Editing a nanobody against a bacterial Halobacterial output domain-containing protein

Target sequence: MPEERIRCYTPTPGKQPTTIHLWKYMAVRDAILQVVPKEPPGIEAQDLPGLVAAQLSEETLGNLGSVPWYTTTVRLHMEVDGELVRVAGLMPQHIIRGE

Starting nanobody: DVQLQASGGGSVQAGGSLRLSCVASQNGFHLSMTGWYRQVPGSQRERVALIYSKSKDYAGSVEGRFTISRDNAKNSIYLQMNNLKPEDSAVYYCRAYSDTHYWGQGTQVTVSS

Modelled complex:
């Protein structure tokens, strides 16, 4: 099952999902959950790729591909799923963990 | 350490229905990503349905006929299988992911013509 894939959606209506390897989704998701707090103000969305990279092993970093691209792809799907929530009214954009 | 127990398999005529259940052990299990897989002898195990948070994903061959659901209070997921076809015959496995991948033992589904 290492070739297993998952569809990642975005909050934008009508956009087609992007398909990625499941192991990449899970690795990036686990890293995001380690660094994103539950309580406002949360973290700035633009800081997330660097924080994710710091959580990943050298082996994962070497095999993942673009950390910014995968971080954004997984983050957006986690927002669709409700695992991440944007904090209203903050500029630049901030995120926290949802339910 | 999660233990999964699948049940609900059996024999049914084509066009019939079955409901599979998978119960996770109580302690420490969170069903954030879980699903059903099936395997026919001589083939690789294929994903049938996946549920992750609020999203569901189905194999094309079962879309519209099968429904995955979750009951977090019972630590359970289900697969409602309607309009069964002979090609749905397989051993069905439940799977969960938390800190690693966990598999249940299989339950046999047999659909006769």
């Amino acid at each position: 099952m290492p070739e297993e894939r998952i569809r990642c959606y975005t909050p934008t209506p009508g956009k087609q999902p992007t398909t990625i390897h499941l192991w990449k989704y899970m690795a990036v998701r686990d890293a995001i959950l380690q660094v994103v707090p539950k309580e406002p103000p949360g973290i700035e969305a633009q800081d997330l790729p660097g924080l994710v990279a710091a959580q990943l092993s050298e082996e994962t970093l070497g095999n993942l591909g673009s950390v910014p691209w995968y971080t954004t792809t997984v983050r957006l799907h986690m927002e669709v799923d409700g695992e991440l929530v944007r904090v209203a009214g903050l500029m630049p954009q901030h995120i926290i963990r949802g339910e | 350490d999660v233990q999964l127990q699948a049940s609900g398999g059996g024999s049914v005529q084509a066009g019939g229905s079955l409901r599979l259940s998978c119960v996770a052990s109580q302690n420490g299990f969170h069903l954030s990503m879980t699903g059903w897989y099936r395997q026919v002898p001589g083939s690789q195990r294929e994903r049938v349905a996946l549920i992750y948070s609020k999203s569901k994903d189905y194999a094309g061959s079962v879309e519209g006929r099968f429904t995955i659901s979750r009951d977090n209070a019972k630590n359970s997921i289900y697969l409602q299988m309607n309009n069964l076809k002979p090609e749905d015959s397989a051993v069905y496995y439940c799977r969960a992911y938390s800190d690693t991948h966990y598999w249940g033992q299989g339950t046999q589904v047999t659909v006769s013509s």

The site on this Halobacterial output domain-containing protein spans Glu4 to Tyr9, including a short strand, and helical surfaces around Leu22, Met26, His77 and Asp81. Numbering is sequential along each chain, not by antibody convention. All structures and changes in binding are computed, not measured. Edits are always to the binder, and each candidate is built from and compared with the best design so far.

Problem: Is binding impaired by changing leucine 31 to phenylalanine, tyrosine 52 to alanine and serine 55 to isoleucine?

Solution: Not at all; predicted binding is enhanced, and all three edits are kept. Ile55 trades a side-chain hydrogen bond to target Asp81 for packing against His77, Val80 and Asp81. Ala52 gives up tyrosine's contacts with target Ile6, Arg7 and His77, while position 31 makes no lasting contact. Binder Ser53 and Tyr58 gain backbone hydrogen bonds. No single edit can take the credit.

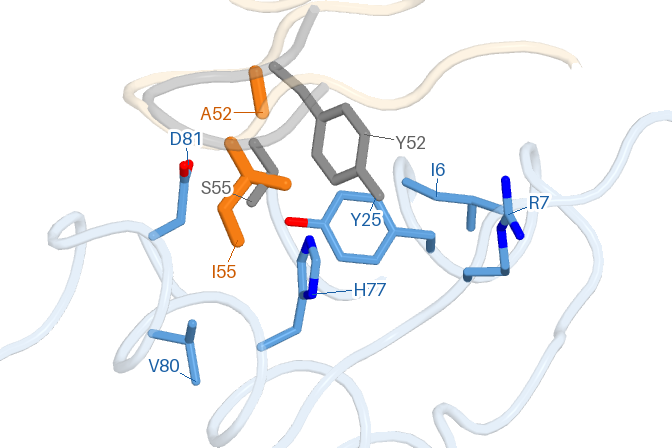
Serine 55 to isoleucine and tyrosine 52 to alanine, with old side chains gray, new ones orange, and target residues, including His77 and Asp81, blue. Each close-up shows one of several predicted models, with close polar atoms joined by dashes; the text counts only contacts that most of the models share.

Problem: Does the lysine 54 to arginine candidate hold the target more tightly?

Solution: Seemingly yes, by prediction, and the edit stays. Arginine keeps lysine's contacts with target Asp81 and adds a hydrogen bond to its backbone, which may steady CDR2.

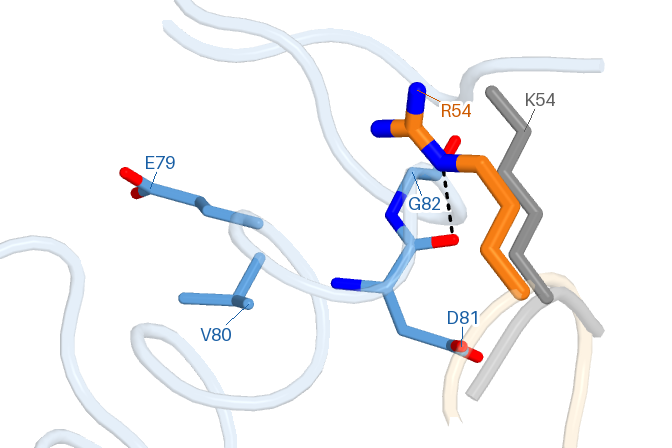
Lysine 54 to arginine, near target Val80 and Asp81.

Problem: Compared with the best design so far, does isoleucine 55 to asparagine improve binding?

Solution: No, predicted binding declines sharply. Isoleucine rests against target Tyr9, His77, Val80 and Asp81; with asparagine, no reliable pose emerges. A polar amide probably suits this partly hydrophobic patch poorly.

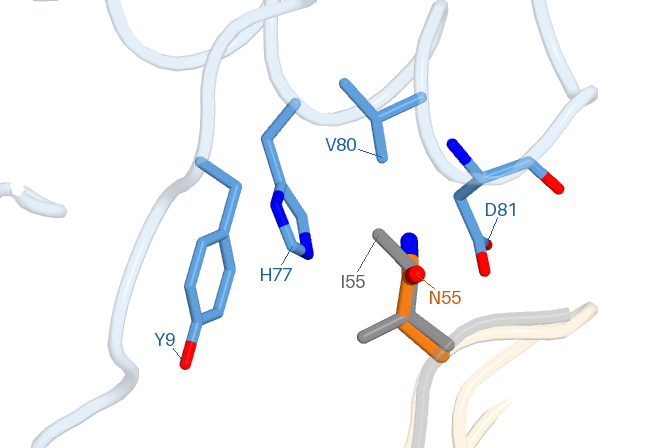
Isoleucine 55 to asparagine, near target Tyr9 and Val80.

Problem: Tyrosine 97 to aspartate makes a better binder. Agree or disagree?

Solution: Disagree; it is predicted to bind far worse. Tyrosine, in CDR3, touches target Leu22 and hydrogen-bonds to Glu4. The candidate cannot be placed confidently; aspartate may both lose the packing and repel that glutamate.

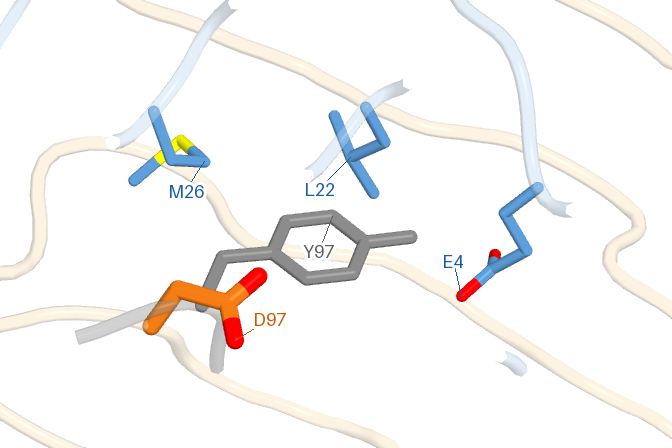
Tyrosine 97 to aspartate, near target Glu4 and Leu22.

Problem: Is binding impaired by isoleucine 55 to aspartate with tyrosine 97 to asparagine?

Solution: Yes, modelled binding is severely impaired, and the pose is uncertain. Both edits replace packing side chains with small polar ones, so either could be responsible.

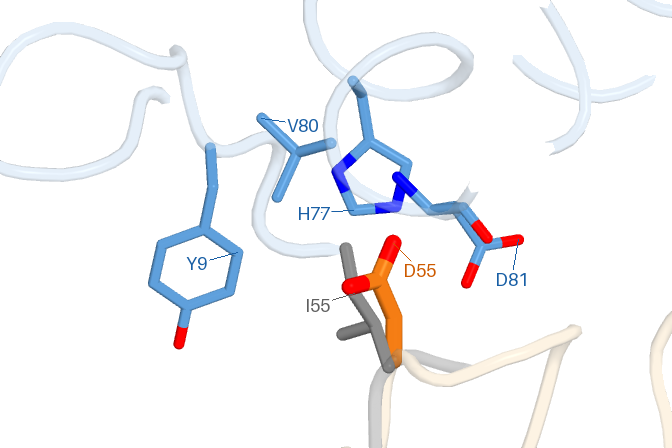
Isoleucine 55 to aspartate, overlaid on the earlier pose near target Val80.

Problem: Do serine 32 to arginine, isoleucine 55 to valine and aspartate 57 to serine together tighten the hold?

Solution: Seemingly not; the predicted grip loosens greatly, leaving no dependable pose. Serine cannot keep the salt bridge to target Arg7, valine offers less packing surface, and Arg32 might repel target Arg29, which Ser32 grazes. These effects cannot be separated here.

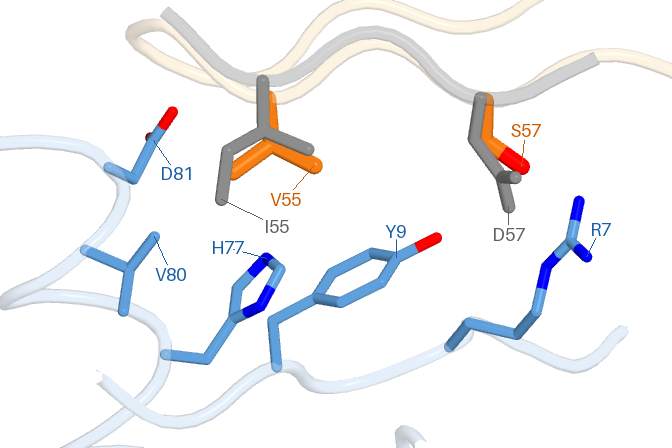
Isoleucine 55 to valine and aspartate 57 to serine, overlaid on the earlier pose near target Arg7 and Val80.

Problem: Does binding improve with serine 53 to tyrosine, aspartate 57 to glutamate and tyrosine 97 to phenylalanine?

Solution: No, computed binding falls steeply, with no convincing placement. Ser53 sits against target Asp81, where tyrosine might be too bulky, but the other edits may disturb bonds to target Arg7 and Glu4.

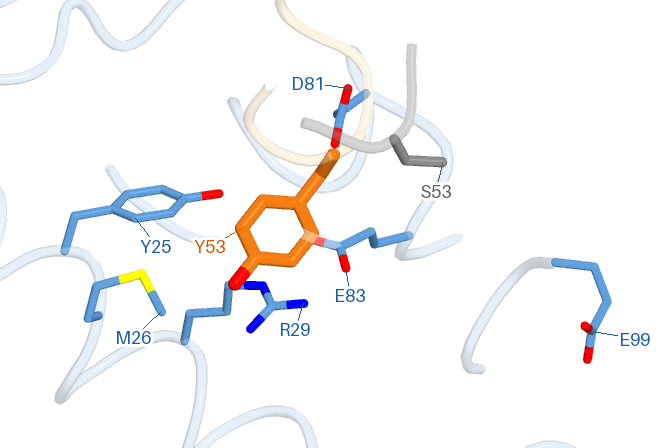
Serine 53 to tyrosine, overlaid on the earlier pose near target Asp81 and Glu83.

Problem: Isoleucine 55 to arginine makes a better binder. Agree or disagree?

Solution: Disagree; expected binding is far worse. Arginine still meets target Tyr9, Val80 and Asp81 but loses His77. Despite the nearby acid, this patch seems to prefer a compact hydrocarbon.

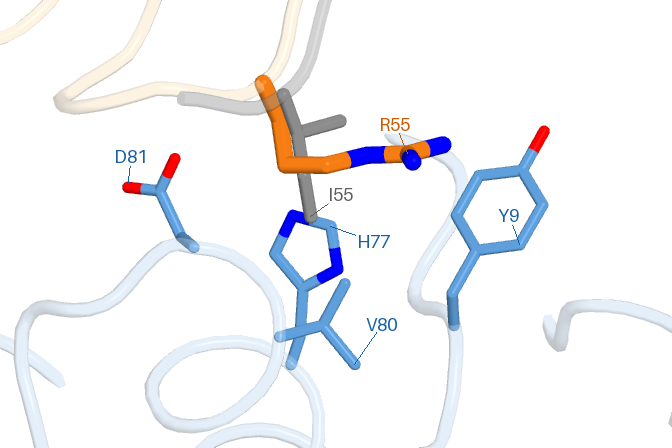
Isoleucine 55 to arginine, near target His77 and Asp81.

Problem: Is binding impaired by methionine 33 to leucine, serine 53 to histidine and aspartate 57 to glutamate?

Solution: No, predicted binding is preserved, though the edits are not kept. Leu33 retains target Met26 and exchanges Ile6 and Tyr25 for Leu22. His53 adds contact with target Gly82 and Glu83, while Glu57 replaces the salt bridge to target Arg7 with packing and a hydrogen bond to its backbone. Gains and losses may cancel.

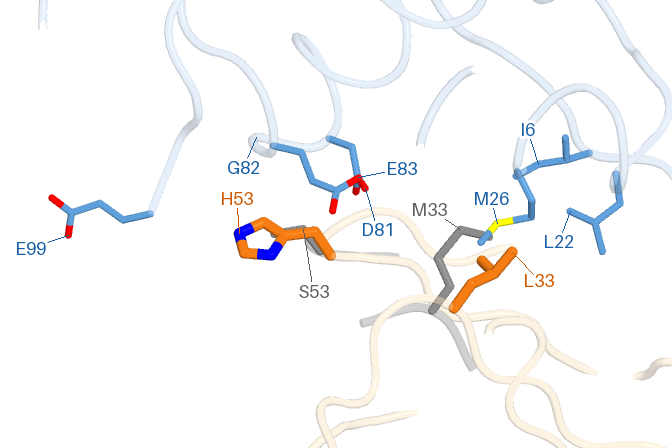
Serine 53 to histidine and methionine 33 to leucine, near target Met26 and Asp81.

Problem: Does the isoleucine 55 to leucine candidate hold on more tightly?

Solution: Seemingly not; its modelled grip is similar, so isoleucine stays. Leucine loses target Tyr9 and His77 but keeps Val80 and Asp81, suggesting that a hydrocarbon of this size suffices.

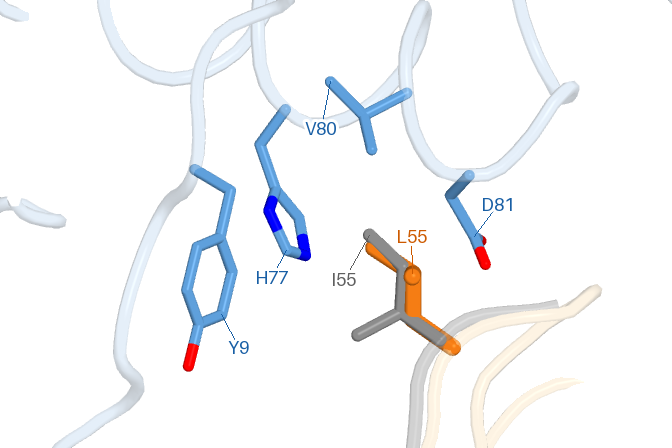
Isoleucine 55 to leucine, near target Val80 and Asp81.

Problem: Against the best design so far, does aspartate 57 to histidine improve binding?

Solution: No, predicted binding drops heavily, and no trustworthy pose remains. Histidine lacks the negative charge that pairs with target Arg7, a likely cause.

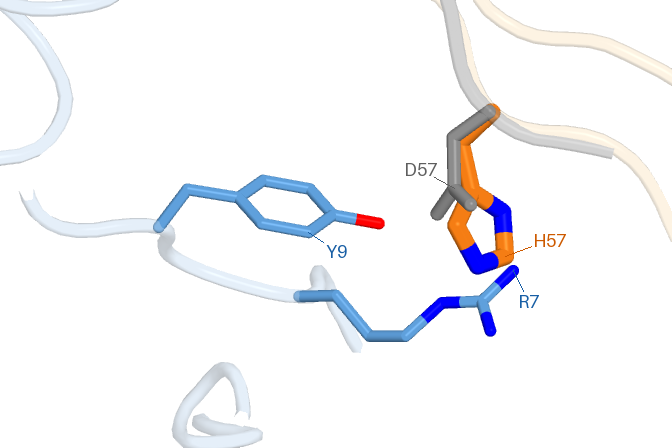
Aspartate 57 to histidine, overlaid on the earlier pose near target Arg7.

Problem: Methionine 33 to aspartate makes a better binder. Agree or disagree?

Solution: Disagree; computed binding is far worse, with the pose unresolved. Methionine, in CDR1, lies against target Ile6, Tyr25 and Met26, a greasy surface where burying a charge is probably costly.

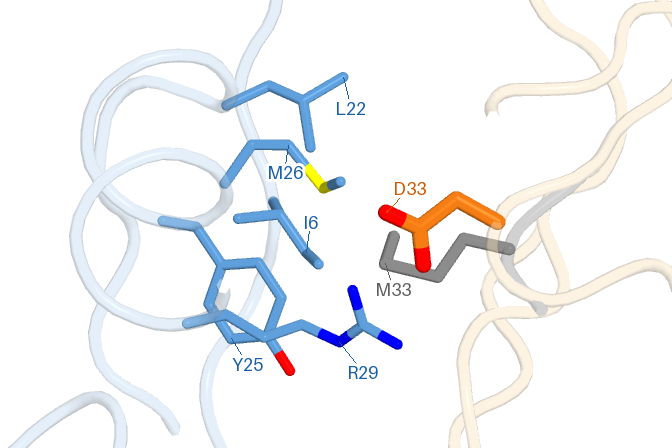
Methionine 33 to aspartate, overlaid on the earlier pose near target Tyr25 and Met26.

Problem: Is binding impaired by tyrosine 58 to threonine with tyrosine 97 to phenylalanine?

Solution: No, modelled binding is preserved; neither edit is adopted. Thr58 loses the backbone hydrogen bond to target Arg7. Phe97 keeps target Leu22 without bonding to Glu4, so the hydroxyl looks dispensable, although new packing by binder Arg45 and Leu50 may compensate.

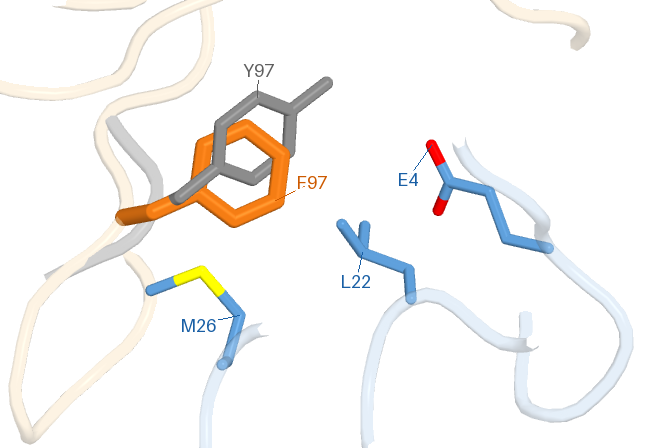
Tyrosine 97 to phenylalanine, near target Glu4 and Leu22.

Problem: Does the arginine 95 to lysine candidate hold on more tightly?

Solution: Seemingly not; its predicted grip loosens. Both side chains form a salt bridge with target Glu4, so the contacts do not explain the decline.

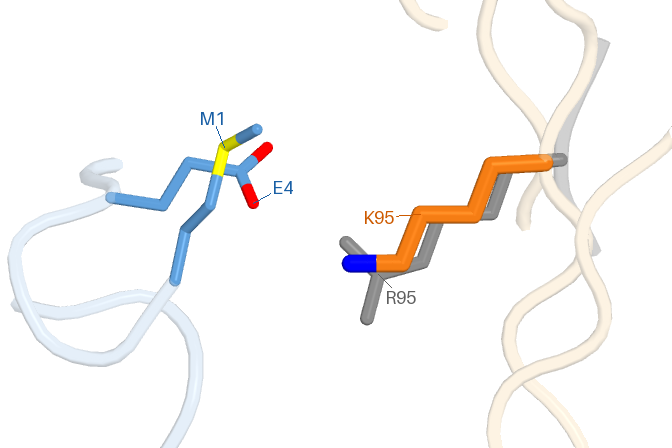
Arginine 95 to lysine, near target Met1 and Glu4.

Problem: Compared with the best design so far, does tyrosine 97 to leucine improve binding?

Solution: Yes, predicted binding improves, and the edit is carried forward. Leucine drops the hydrogen bond to target Glu4 but still packs against Leu22, and binder Leu50 gains contact with target Ile6. Nonpolar fit appears to matter more here than that bond.

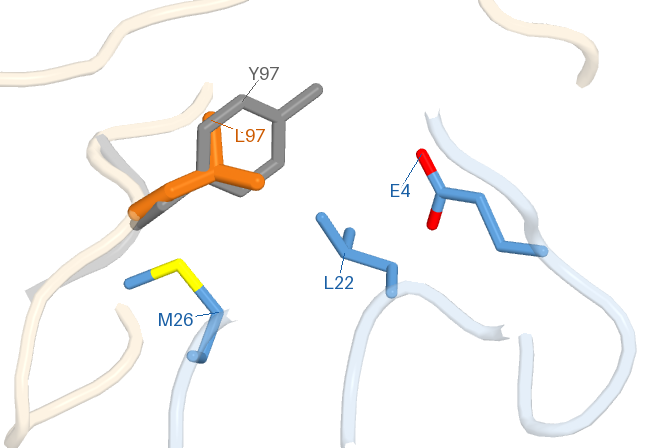
Tyrosine 97 to leucine, near target Leu22 and Met26.

Problem: Aspartate 57 to threonine makes a better binder. Agree or disagree?

Solution: Disagree; expected binding is far worse, with no settled pose. Neutral threonine cannot form the salt bridge to target Arg7, again suggesting that the charge matters.

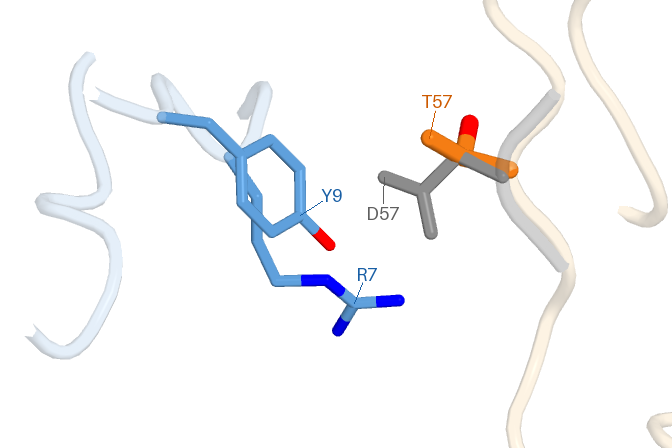
Aspartate 57 to threonine, overlaid on the earlier pose near target Arg7.

Problem: Is binding impaired by alanine 52 to glutamate with serine 98 to aspartate?

Solution: Not at all; computed binding is enhanced, and both edits stay. Where alanine only brushes target Asp81, Glu52 packs against it and target His77, hydrogen-bonding to the histidine. That may outweigh bringing two acids close together. Position 98 only grazes target Met26 either way, but neither edit is tested alone.

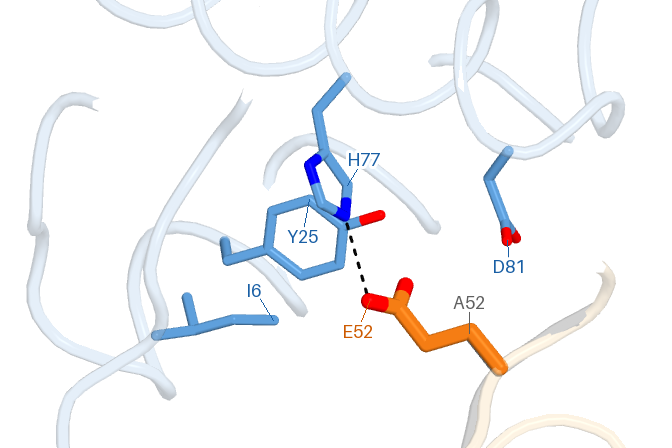
Alanine 52 to glutamate, near target His77 and Asp81.

Problem: Does glutamate 52 to alanine with aspartate 99 to glutamate tighten the hold?

Solution: Seemingly not; the modelled grip loosens. Ala52 loses the bond and packing with target His77, while binder position 99 makes no stable contact in either form. This supports a role for Glu52 without isolating it.

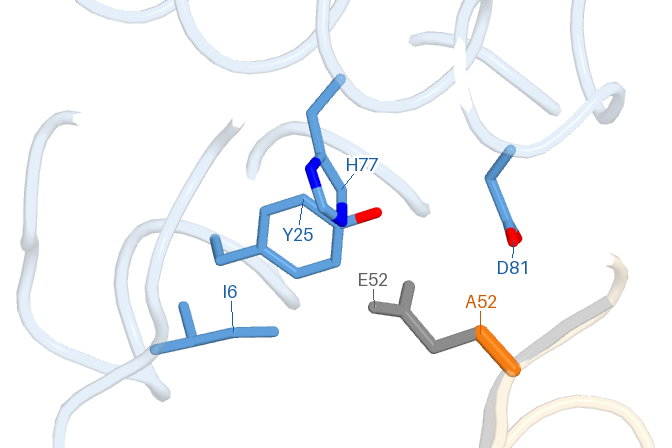
Glutamate 52 to alanine, near target His77 and Asp81.

Problem: Does binding improve with serine 53 to tyrosine and threonine 100 to isoleucine?

Solution: No, predicted binding declines greatly, and placement is unreliable. Ser53 hydrogen-bonds to target Asp81 through both backbone and side chain, whereas Thr100 has no lasting contact. Crowding by tyrosine is plausible but unproven.

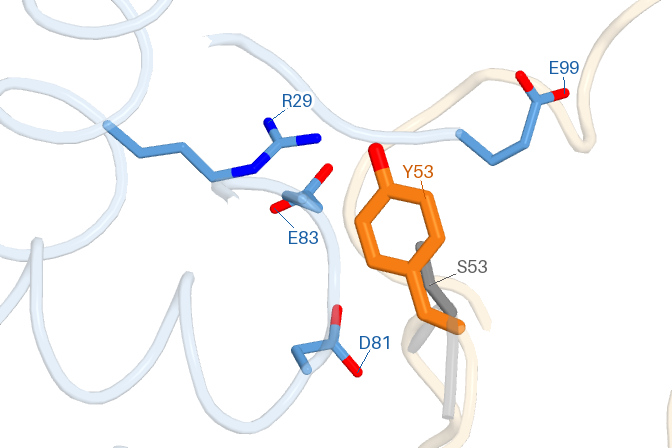
Serine 53 to tyrosine, overlaid on the earlier pose near target Arg29 and Asp81.

The best design overall carries Phe31, Glu52, Arg54, Ile55, Leu97 and Asp98. It is predicted to bind far better than the starting nanobody, through a confidently modelled interface.

Final sequence: DVQLQASGGGSVQAGGSLRLSCVASQNGFHFSMTGWYRQVPGSQRERVALIESRIKDYAGSVEGRFTISRDNAKNSIYLQMNNLKPEDSAVYYCRALDDTHYWGQGTQVTVSS

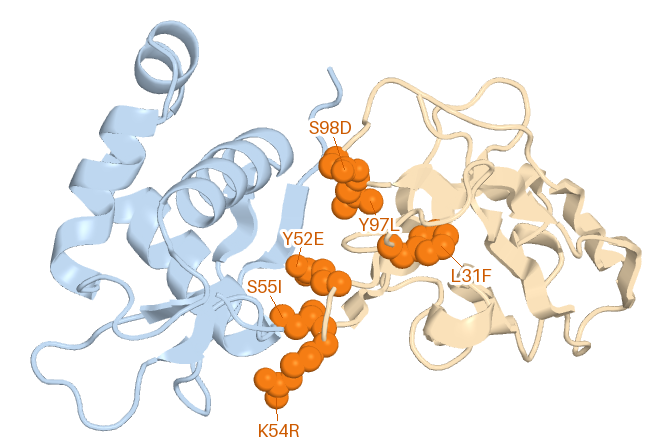
The final complex, with the target pale blue, the binder pale orange and side chains that differ from the start as orange spheres.

The predictions favor a binder whose CDR2 carries much of the interface. Position 55 needs isoleucine or leucine against target Val80. Around it, Glu52 bonds to target His77, and Ser53 and Arg54 engage target Asp81. Position 57 prefers aspartate facing target Arg7, with glutamate tolerated in one combination.

Elsewhere, they favor nonpolar side chains: Met33 against target Tyr25 and Met26, and Leu97 against target Leu22. Arg95, preferred over lysine, joins framework Tyr37 and Arg47 in holding target Glu4. They disfavor polar or charged residues at binder position 55, aspartate at 33 or 97, loss of the acid at 57 and, less certainly, tyrosine at 53.